# Minibinder mutations against an ABC-type transport system ATP-binding protein

The target was a halobacterial ABC-type transport system ATP-binding protein (probable substrate: branched-chain amino acids).

Target sequence: MSEPIIETENLTKRFGALVANDSISISVDRGEIRGVIGPNGSGKTTFFNNLTGFYTPDEGAVRFNGVDITGWEPHRIAREGMARTFQIVSPFRNMTVTENLLAVDAPDSVDNKRERAQEILEFLEIDHIADNDAEGMSGGQQKLLELGRVLMLDPDCILLDEPSAGVNPALEKRILEHIQELNDQGTTFVMVEHDMDVMRTIADTVTVLDQGKIIAEGSFDDVTGNDRVREAYLGREVDLEEVLA

Starting minibinder: MKEFKKFLLDIIEDLIEKAKEKGFDEEGIEKLEKLKEELEELEVNEFNEKKIEMKRTEIGKIYFKYKGKENYLLR

Computed backbone of the complex, before any changes:
């Protein structure tokens, strides 16, 4: 996969004096699993928000599939094929699991939403609760439903914000296996994780952020051996202003 | 957490090697070697996560102290 699906050019976002993203230029290849790591306050969340339209960058540009999506609203970006689990809000508790999937505004390429919803439930191995109200779902089941709702959008690229957070090891393995299966079929992933074990397991390339900047990019072993990366993880205290990053 | 612990151990080992190469004081090197042993003995589990995080902080204080000394001595 040699053609980028995501490109940024000098992507910059400020909150007063804080530069939460500082001239971020990245290229993510189609079919890649890109890991994004860094200390708390390094700019990872701001970066995802800039890509998905929840923030408008102050400088720079975002391209998706060769299209300049800078300044687009989140729903428009999602319809172009870049979807994020975080932008799909908590499940509608008074609706069934299946109804939560059907509520997604799927693109015209999805001929039969009910059939697709059933296929997704079977893929995620939660079809046994398809008719249950979402109110009773475990936290782990909610994570799987969130992924399912993203899949209803038929995305080319999925942005995952800490998909393994708060899940037991067995569910974590299932989630990573599902990600790998989708990636084998051509889906591109960008994922933020704090867990280095997850990153070593699944990421093709790792990008490291610190203080709003890319400080390293490469294989997991390359970045964890990098002196700037080591320094970033060893001694930075996060102040309140960096939390916004 | 296993990879994070390994990450910290690799840093400690490199720091010990550099400190011995530069001829830094034996007390500092002994402190680093003790810290490495303590980290090696911490099994990765939910009960030890805070202890491992505290080792990261301890390593960082020593790392930046030696980095400052190295810059000073190179003048």
């Amino acid at each position: 996969m040699s053609e980028p699906i995501i490109e940024t050019e000098n992507l910059t976002k400020r909150f007063g004096a804080l530069v939460a993203n500082d001239s971020i230029s990245i290229s993510v290849d189609r079919g890649e699993i890109r890991g994004v790591i860094g200390p708390n306050g390094s700019g990872k969340t701001t970066f995802f928000n800039n890509l998905t339209g929840f923030y408008t960058p102050d400088e720079g540009a975002v391209r998706f599939n060769g299209v300049d999506i800078t300044g687009w609203e989140p729903h428009r970006i999602a319809r172009e094929g870049m979807a994020r689990t975080f932008q799909i809000v908590s499940p509608f508790r008074n609706m069934t699991v299946t109804e939560n999937l059907l509520a997604v505004d799927a693109p015209d390429s999805v001929d039969n939403k009910r059939e697709r919803a059933q296929e997704i439930l079977e893929f995620l191995e939660i079809d046994h609760i398809a008719d249950n109200d979402a109110e009773g779902m475990s936290g782990g089941q909610q994570k799987l439903l969130e992924l399912g709702r993203v899949l209803m959008l038929d995305p080319d690229c999925i942005l995952l914000d800490e998909p393994s957070a708060g899940v037991n090891p067995a569910l974590e393995k299932r989630i990573l296996e599902h990600i790998q299966e989708l990636n084998d079929q051509g889906t591109t992933f960008v994922m933020v994780e704090h867990d280095m074990d997850v990153m070593r397991t699944i990421a093709d390339t790792v990008t490291v952020l610190d203080q709003g900047k890319i400080i390293a990019e490469g294989s997991f072993d390359d970045v964890t051996g990098n002196d700037r990366v080591r320094e970033a993880y060893l001694g930075r205290e996060v102040d309140l202003e960096e939390v916004l990053a | 957490m296993k990879e994070f612990k390994k990450f910290l151990l690799d840093i400690i080992e490199d720091l010990i090697e550099k400190a011995k190469e530069k001829g830094f004081d034996e007390e500092g090197i002994e402190k680093l070697e003790k810290l490495k042993e303590e980290l090696e003995e911490l099994e990765v589990n939910e009960f030890n996560e805070k202890k491992i995080e505290m080792k990261r902080t301890e390593i960082g204080k020593i790392y930046f102290k030696y980095k400052g000394k190295e810059n000073y001595l190179l003048r």

All structures, gains, losses and ties described here were computed rather than measured.

## The binder's N-terminus and helix 3

The first mutant, K2I with E3Y, had weaker predicted binding than the starting design. Glu3, in binder helix 1, had lain against the target's Met196, Asp197, Arg200 and Phe220, forming a salt bridge with Arg200. Tyrosine kept these neighbours, and the backbone hydrogen bonds to Asp197 survived, but the salt bridge was gone. That loss probably outweighed any relief from removing a negative charge beside Asp197.

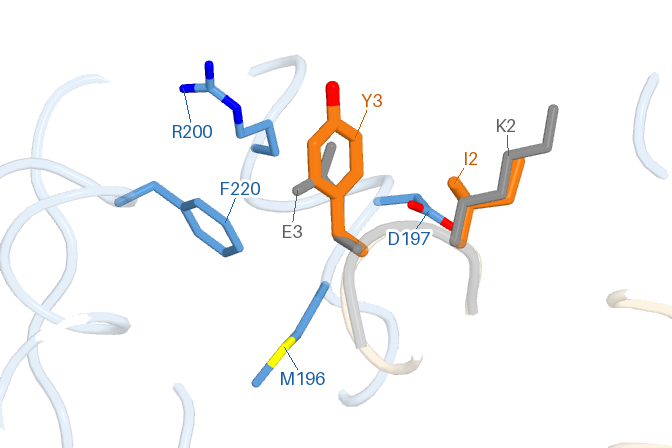
E3Y and K2I by target Met196, Asp197, Arg200 and Phe220, with old side chains gray, new ones orange and target residues blue. The close-ups each come from a single predicted structure, whose polar contacts are dashed; a bond that most other predictions lack is treated as absent in the text.

T57K and I62V, in helix 3, left predicted binding about the same. The binder moved, but neither position touched the target consistently before or after. The starting design remained the current lead.

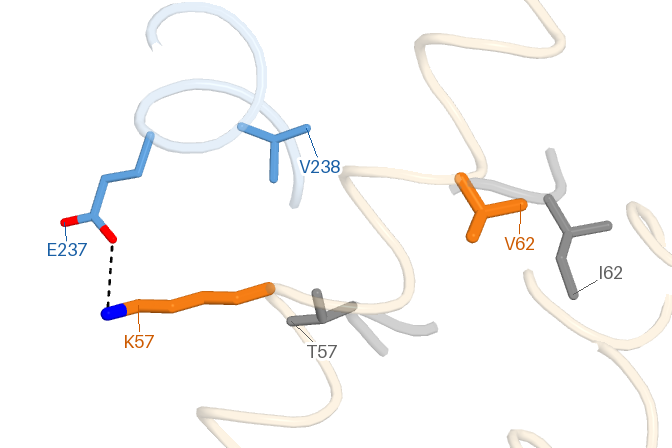
T57K and I62V with target Glu237 and Val238.

With E3D and F7W, the binder was far less likely to bind, by the model, and could not be placed reliably. Phe7 had nestled among the target's Met196, Thr224, Arg230 and Tyr233. Tryptophan may have been too bulky there, while the shorter aspartate may have struggled to reach target Arg200.

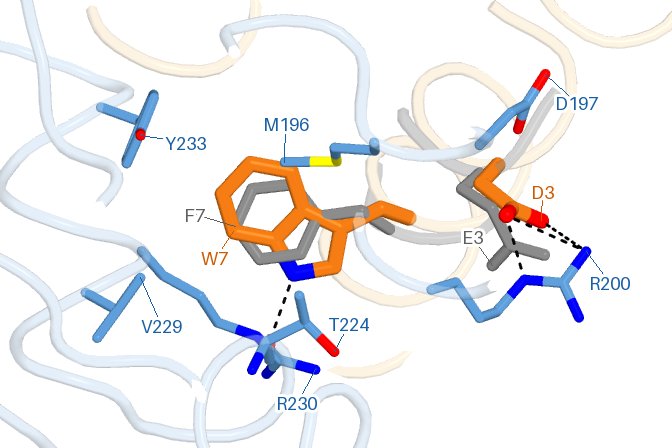
F7W and E3D near target Met196, Arg200, Arg230 and Tyr233.

## The patches at target Met196 and Leu234

L8T with F64Y was predicted to destabilize the complex. Leu8 had only grazed target Leu234, and threonine made no lasting contact. Phe64, in helix 3, had rested on the target's Glu231, Leu234 and Gly235; tyrosine hydrogen-bonded to the Gly235 backbone and reached Arg236, Glu237 and Leu240. The binder shifted, and its N-terminus traded its backbone hydrogen bonds to target Asp197 for contacts with His194 and Asp195, apparently a poor exchange.

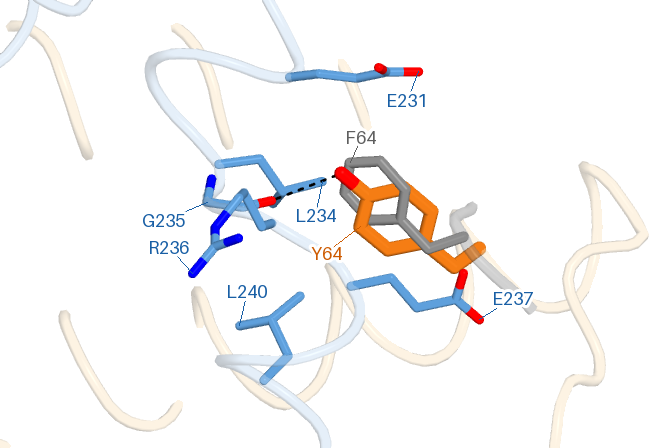
F64Y beside target Glu231, Leu234, Gly235, Arg236, Glu237 and Leu240.

The modelled interface deteriorated sharply with F4A and D10M. Alanine gave up Phe4's hydrophobic contact with target Met196. Asp10 had scarcely met target Arg230, whereas methionine settled against Phe220 and Thr224 in a repositioned complex. The backbone hydrogen bonds to target Asp197 disappeared again, and new contacts made by binder Glu3 did not seem to compensate.

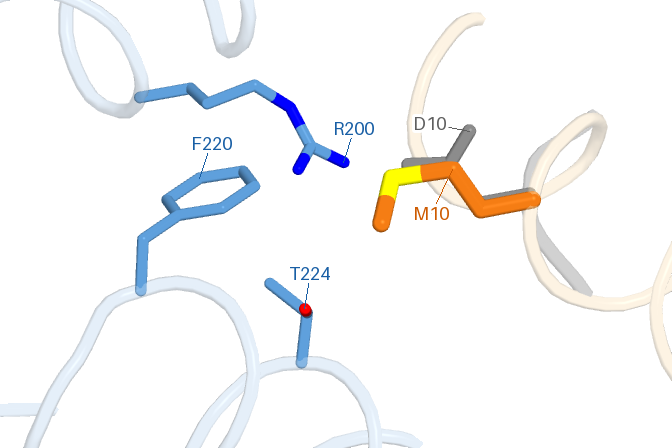
D10M near target Arg200, Phe220 and Thr224, with the old binder laid onto the new pose.

K2W and F4L made predicted binding much weaker, leaving no dependable model of the complex. Lys2 had bonded to target Asp197 through the backbone, which does not explain a side-chain preference. Leucine may have covered target Met196 less well than the broad ring of Phe4.

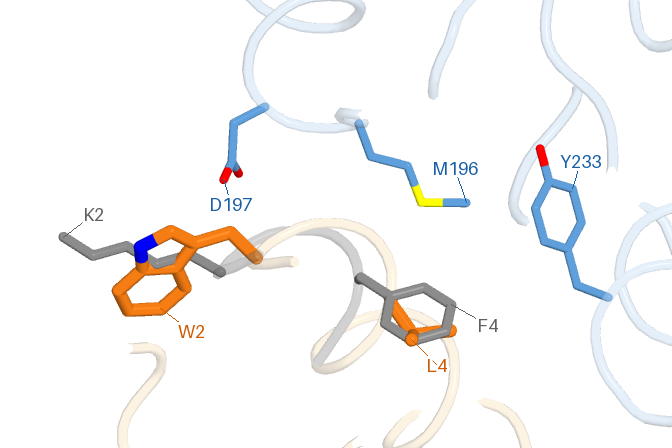
F4L and K2W laid onto the earlier pose, by target Met196, Asp197 and Tyr233.

The I59V, F64E mutant was far inferior by the score. Valine preserved Ile59's contact with target Leu234, but glutamate made none of Phe64's contacts as the binder shifted. An acid was probably ill suited to a site beside the target's hydrophobic Leu234 and acidic Glu231.

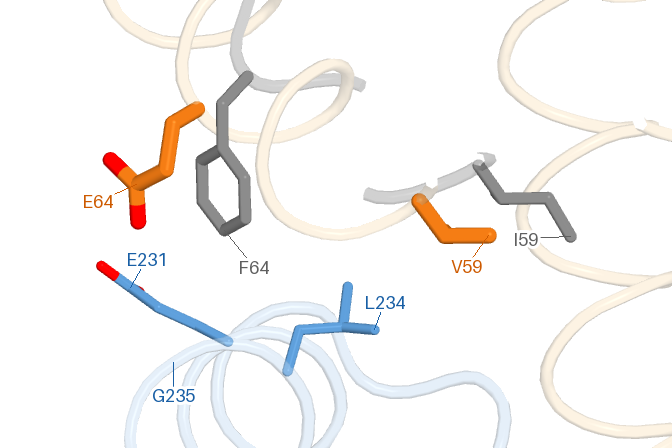
F64E and I59V by target Glu231, Leu234 and Gly235.

## The charged edges at target Arg236 and Arg230

A19M with G68D was predicted to stabilize the complex, and this mutant became the current lead. Position 19, in helix 1, stayed clear of the target. Gly68, in helix 3, had also made no steady contact, but aspartate formed a salt bridge with target Arg236. This pairing was the likeliest source of the gain, although the binder also moved and its Lys67 lost a salt bridge to target Glu231.

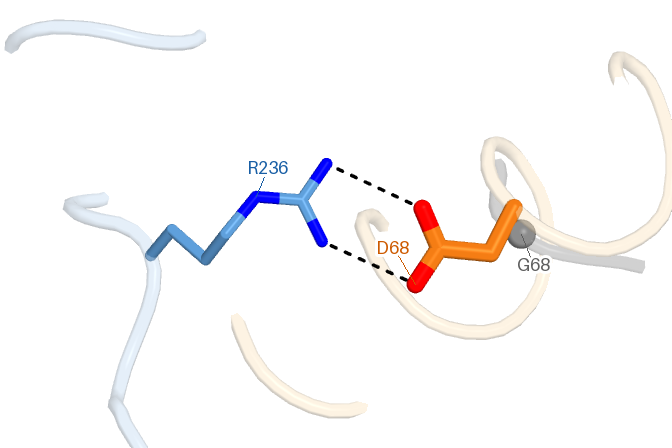
G68D beside target Arg236.

Adding D10E and F64Y to the current lead weakened predicted binding greatly. Position 10 still only brushed target Arg230. Tyr64 again hydrogen-bonded to the target's Gly235 backbone, this time leaving Glu231 and Leu234. Binder Asp68 lost Arg236 and came close to the target's like-charged Glu237. Both mutants carrying F64Y thus suggested that the hydroxyl gained its bond at the expense of contacts elsewhere.

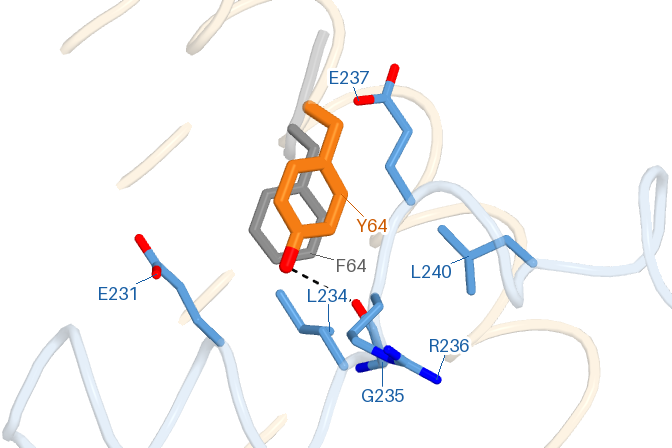
F64Y with target Glu231, Leu234, Gly235, Arg236, Glu237 and Leu240.

D14Q and D68A left the binder less likely to bind, by the model. In helix 1, Asp14's salt bridge with target Arg230 gave way to hydrogen bonds from glutamine to Asp227 and Arg230. Ala68 lost the link to target Arg236. The result fitted a preference for acids opposite these arginines, without showing which mutation cost more.

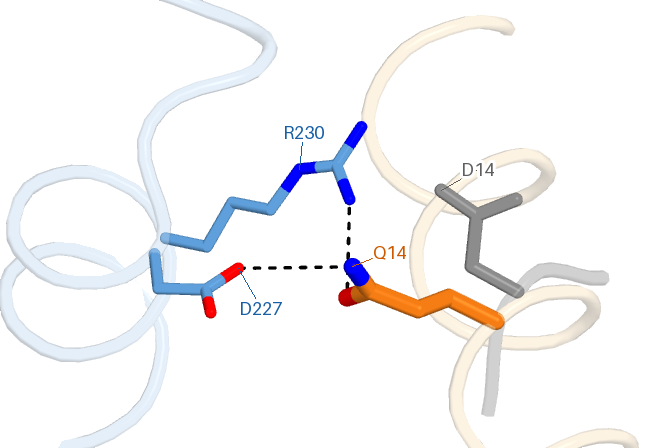
D14Q beside target Asp227 and Arg230.

## The centre of the interface

M1R with I11E was predicted to destabilize the complex severely, and no trustworthy placement emerged. Met1 had made a backbone hydrogen bond to target Asp197. Ile11, in helix 1, had lain against the target's Arg230 and Leu234, so glutamate probably put a charge where nonpolar packing was needed, despite the nearby arginine.

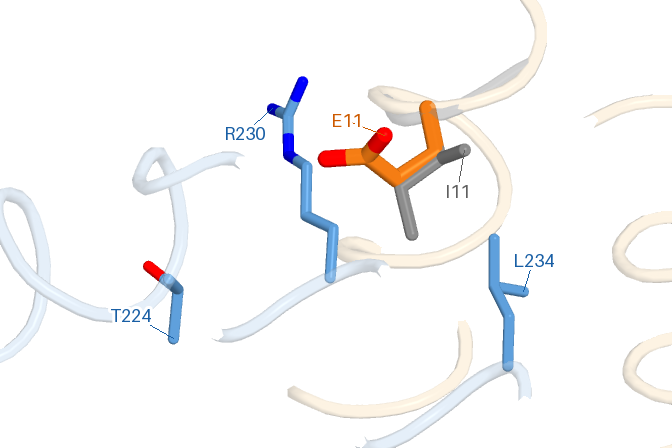
I11E laid onto the earlier pose, by target Thr224, Arg230 and Leu234.

For I11W and K61Y, predicted binding was also much weaker, with the binding mode unresolved. Tryptophan is hydrophobic but may have overfilled Ile11's space. Tyrosine at position 61 replaced a helix 3 lysine that had touched target Glu237, removing a potentially helpful positive charge.

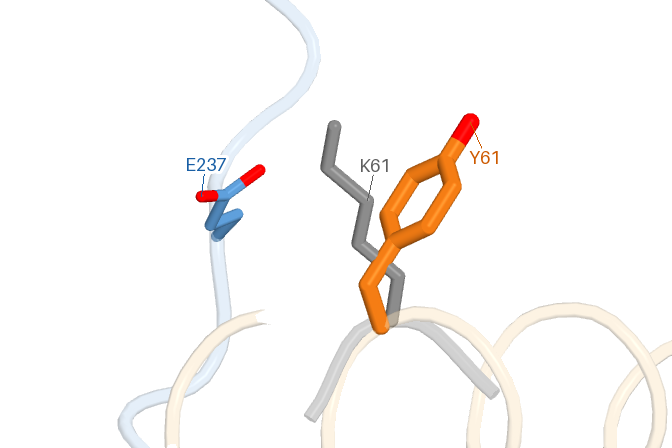
K61Y laid onto the earlier pose, beside target Glu237.

Combining F7Q with Y63N gave a mutant far inferior by the score, again with no reliable placement. Tyr63, in helix 3, had hydrogen-bonded to target Glu231 while resting against it and Leu234. Smaller polar amides probably could not replace the packing surface of that ring or of Phe7.

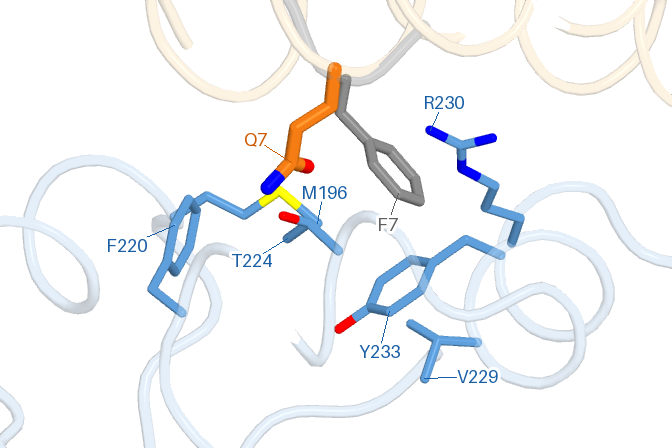
F7Q laid onto the earlier pose, among target Met196, Thr224, Arg230 and Tyr233.

## Around target Tyr233, Leu234 and Arg236

The modelled interface improved with V44A and R56K, making this mutant the current lead. Position 44, in a loop, had no steady target contact either way. Arg56, in helix 3, had touched target Leu234 and hydrogen-bonded to the backbone of Tyr233 and Leu234, whereas lysine only skimmed them. The contacts did not explain the gain, but those hydrogen bonds appeared dispensable.

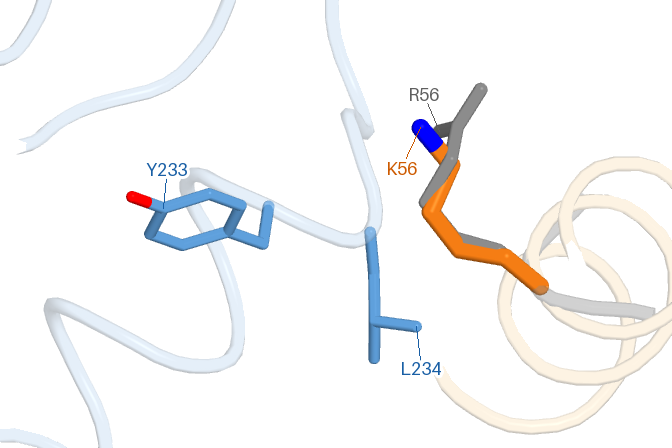
R56K beside target Tyr233 and Leu234.

F7L and F64N made the binder far less likely to bind, by the model, which found no convincing arrangement. Leucine kept position 7 hydrophobic but probably filled the site by target Met196 and Tyr233 less well. Asparagine removed the ring that had spanned the target's Glu231, Leu234, Gly235 and Arg236.

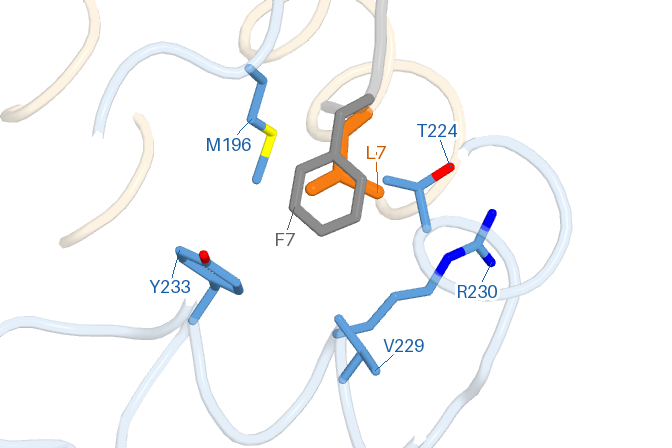
F7L among target Met196, Thr224, Val229, Arg230 and Tyr233.

With K56E and D68E, the modelled interface deteriorated markedly. Glu56 touched target Leu234 and took over the salt bridge with Arg236. Glu68 instead met target Leu244, and binder Phe64 lost contact with Arg236. Pairing with that arginine was apparently not enough; where the acid sat seemed to matter.

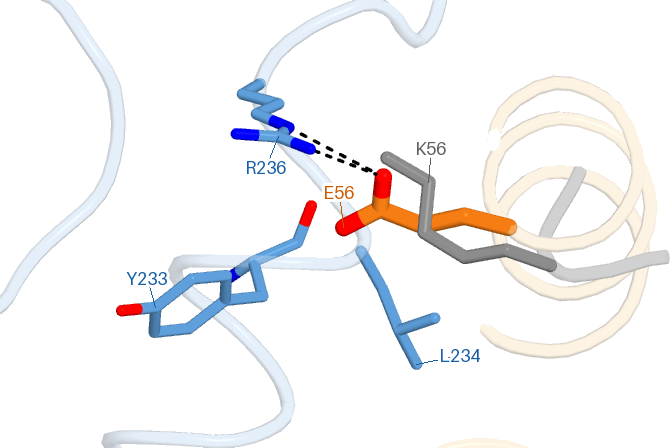
K56E by target Tyr233, Leu234 and Arg236.

## What the predictions favor

The best design carried A19M, V44A, R56K and G68D, and its predicted binding was far stronger than that of the starting design.

Final minibinder: MKEFKKFLLDIIEDLIEKMKEKGFDEEGIEKLEKLKEELEELEANEFNEKKIEMKKTEIGKIYFKYKDKENYLLR

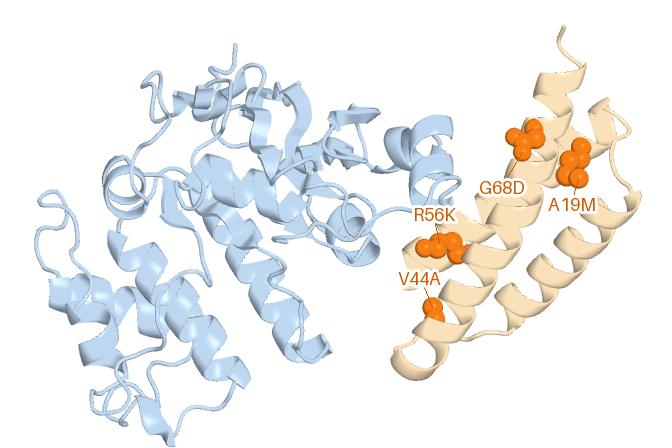
The final complex, with the target pale blue, the binder pale orange and side chains that differ from the start as orange spheres.

Mutations always came in pairs, so individual preferences were inferred. The predictions favored a hydrophobic centre of closely fitting binder side chains: Phe4 on target Met196, Phe7 between Met196 and Tyr233, and Ile11, Ile59, Tyr63 and Phe64 around Leu234.

Around that centre, they favored binder acids facing target arginines: Glu3 with Arg200, Asp14 with Arg230 and Asp68 with Arg236. The final model also paired binder Lys18 with target Asp227 and kept the N-terminal backbone bonded to target Asp197.

The changes to avoid, by the model, were smaller or polar replacements for the aromatic rings, tryptophan at position 7 or 11, an acid at 11, 56 or 64, and tyrosine at 64, whose new contacts came with the loss of established ones.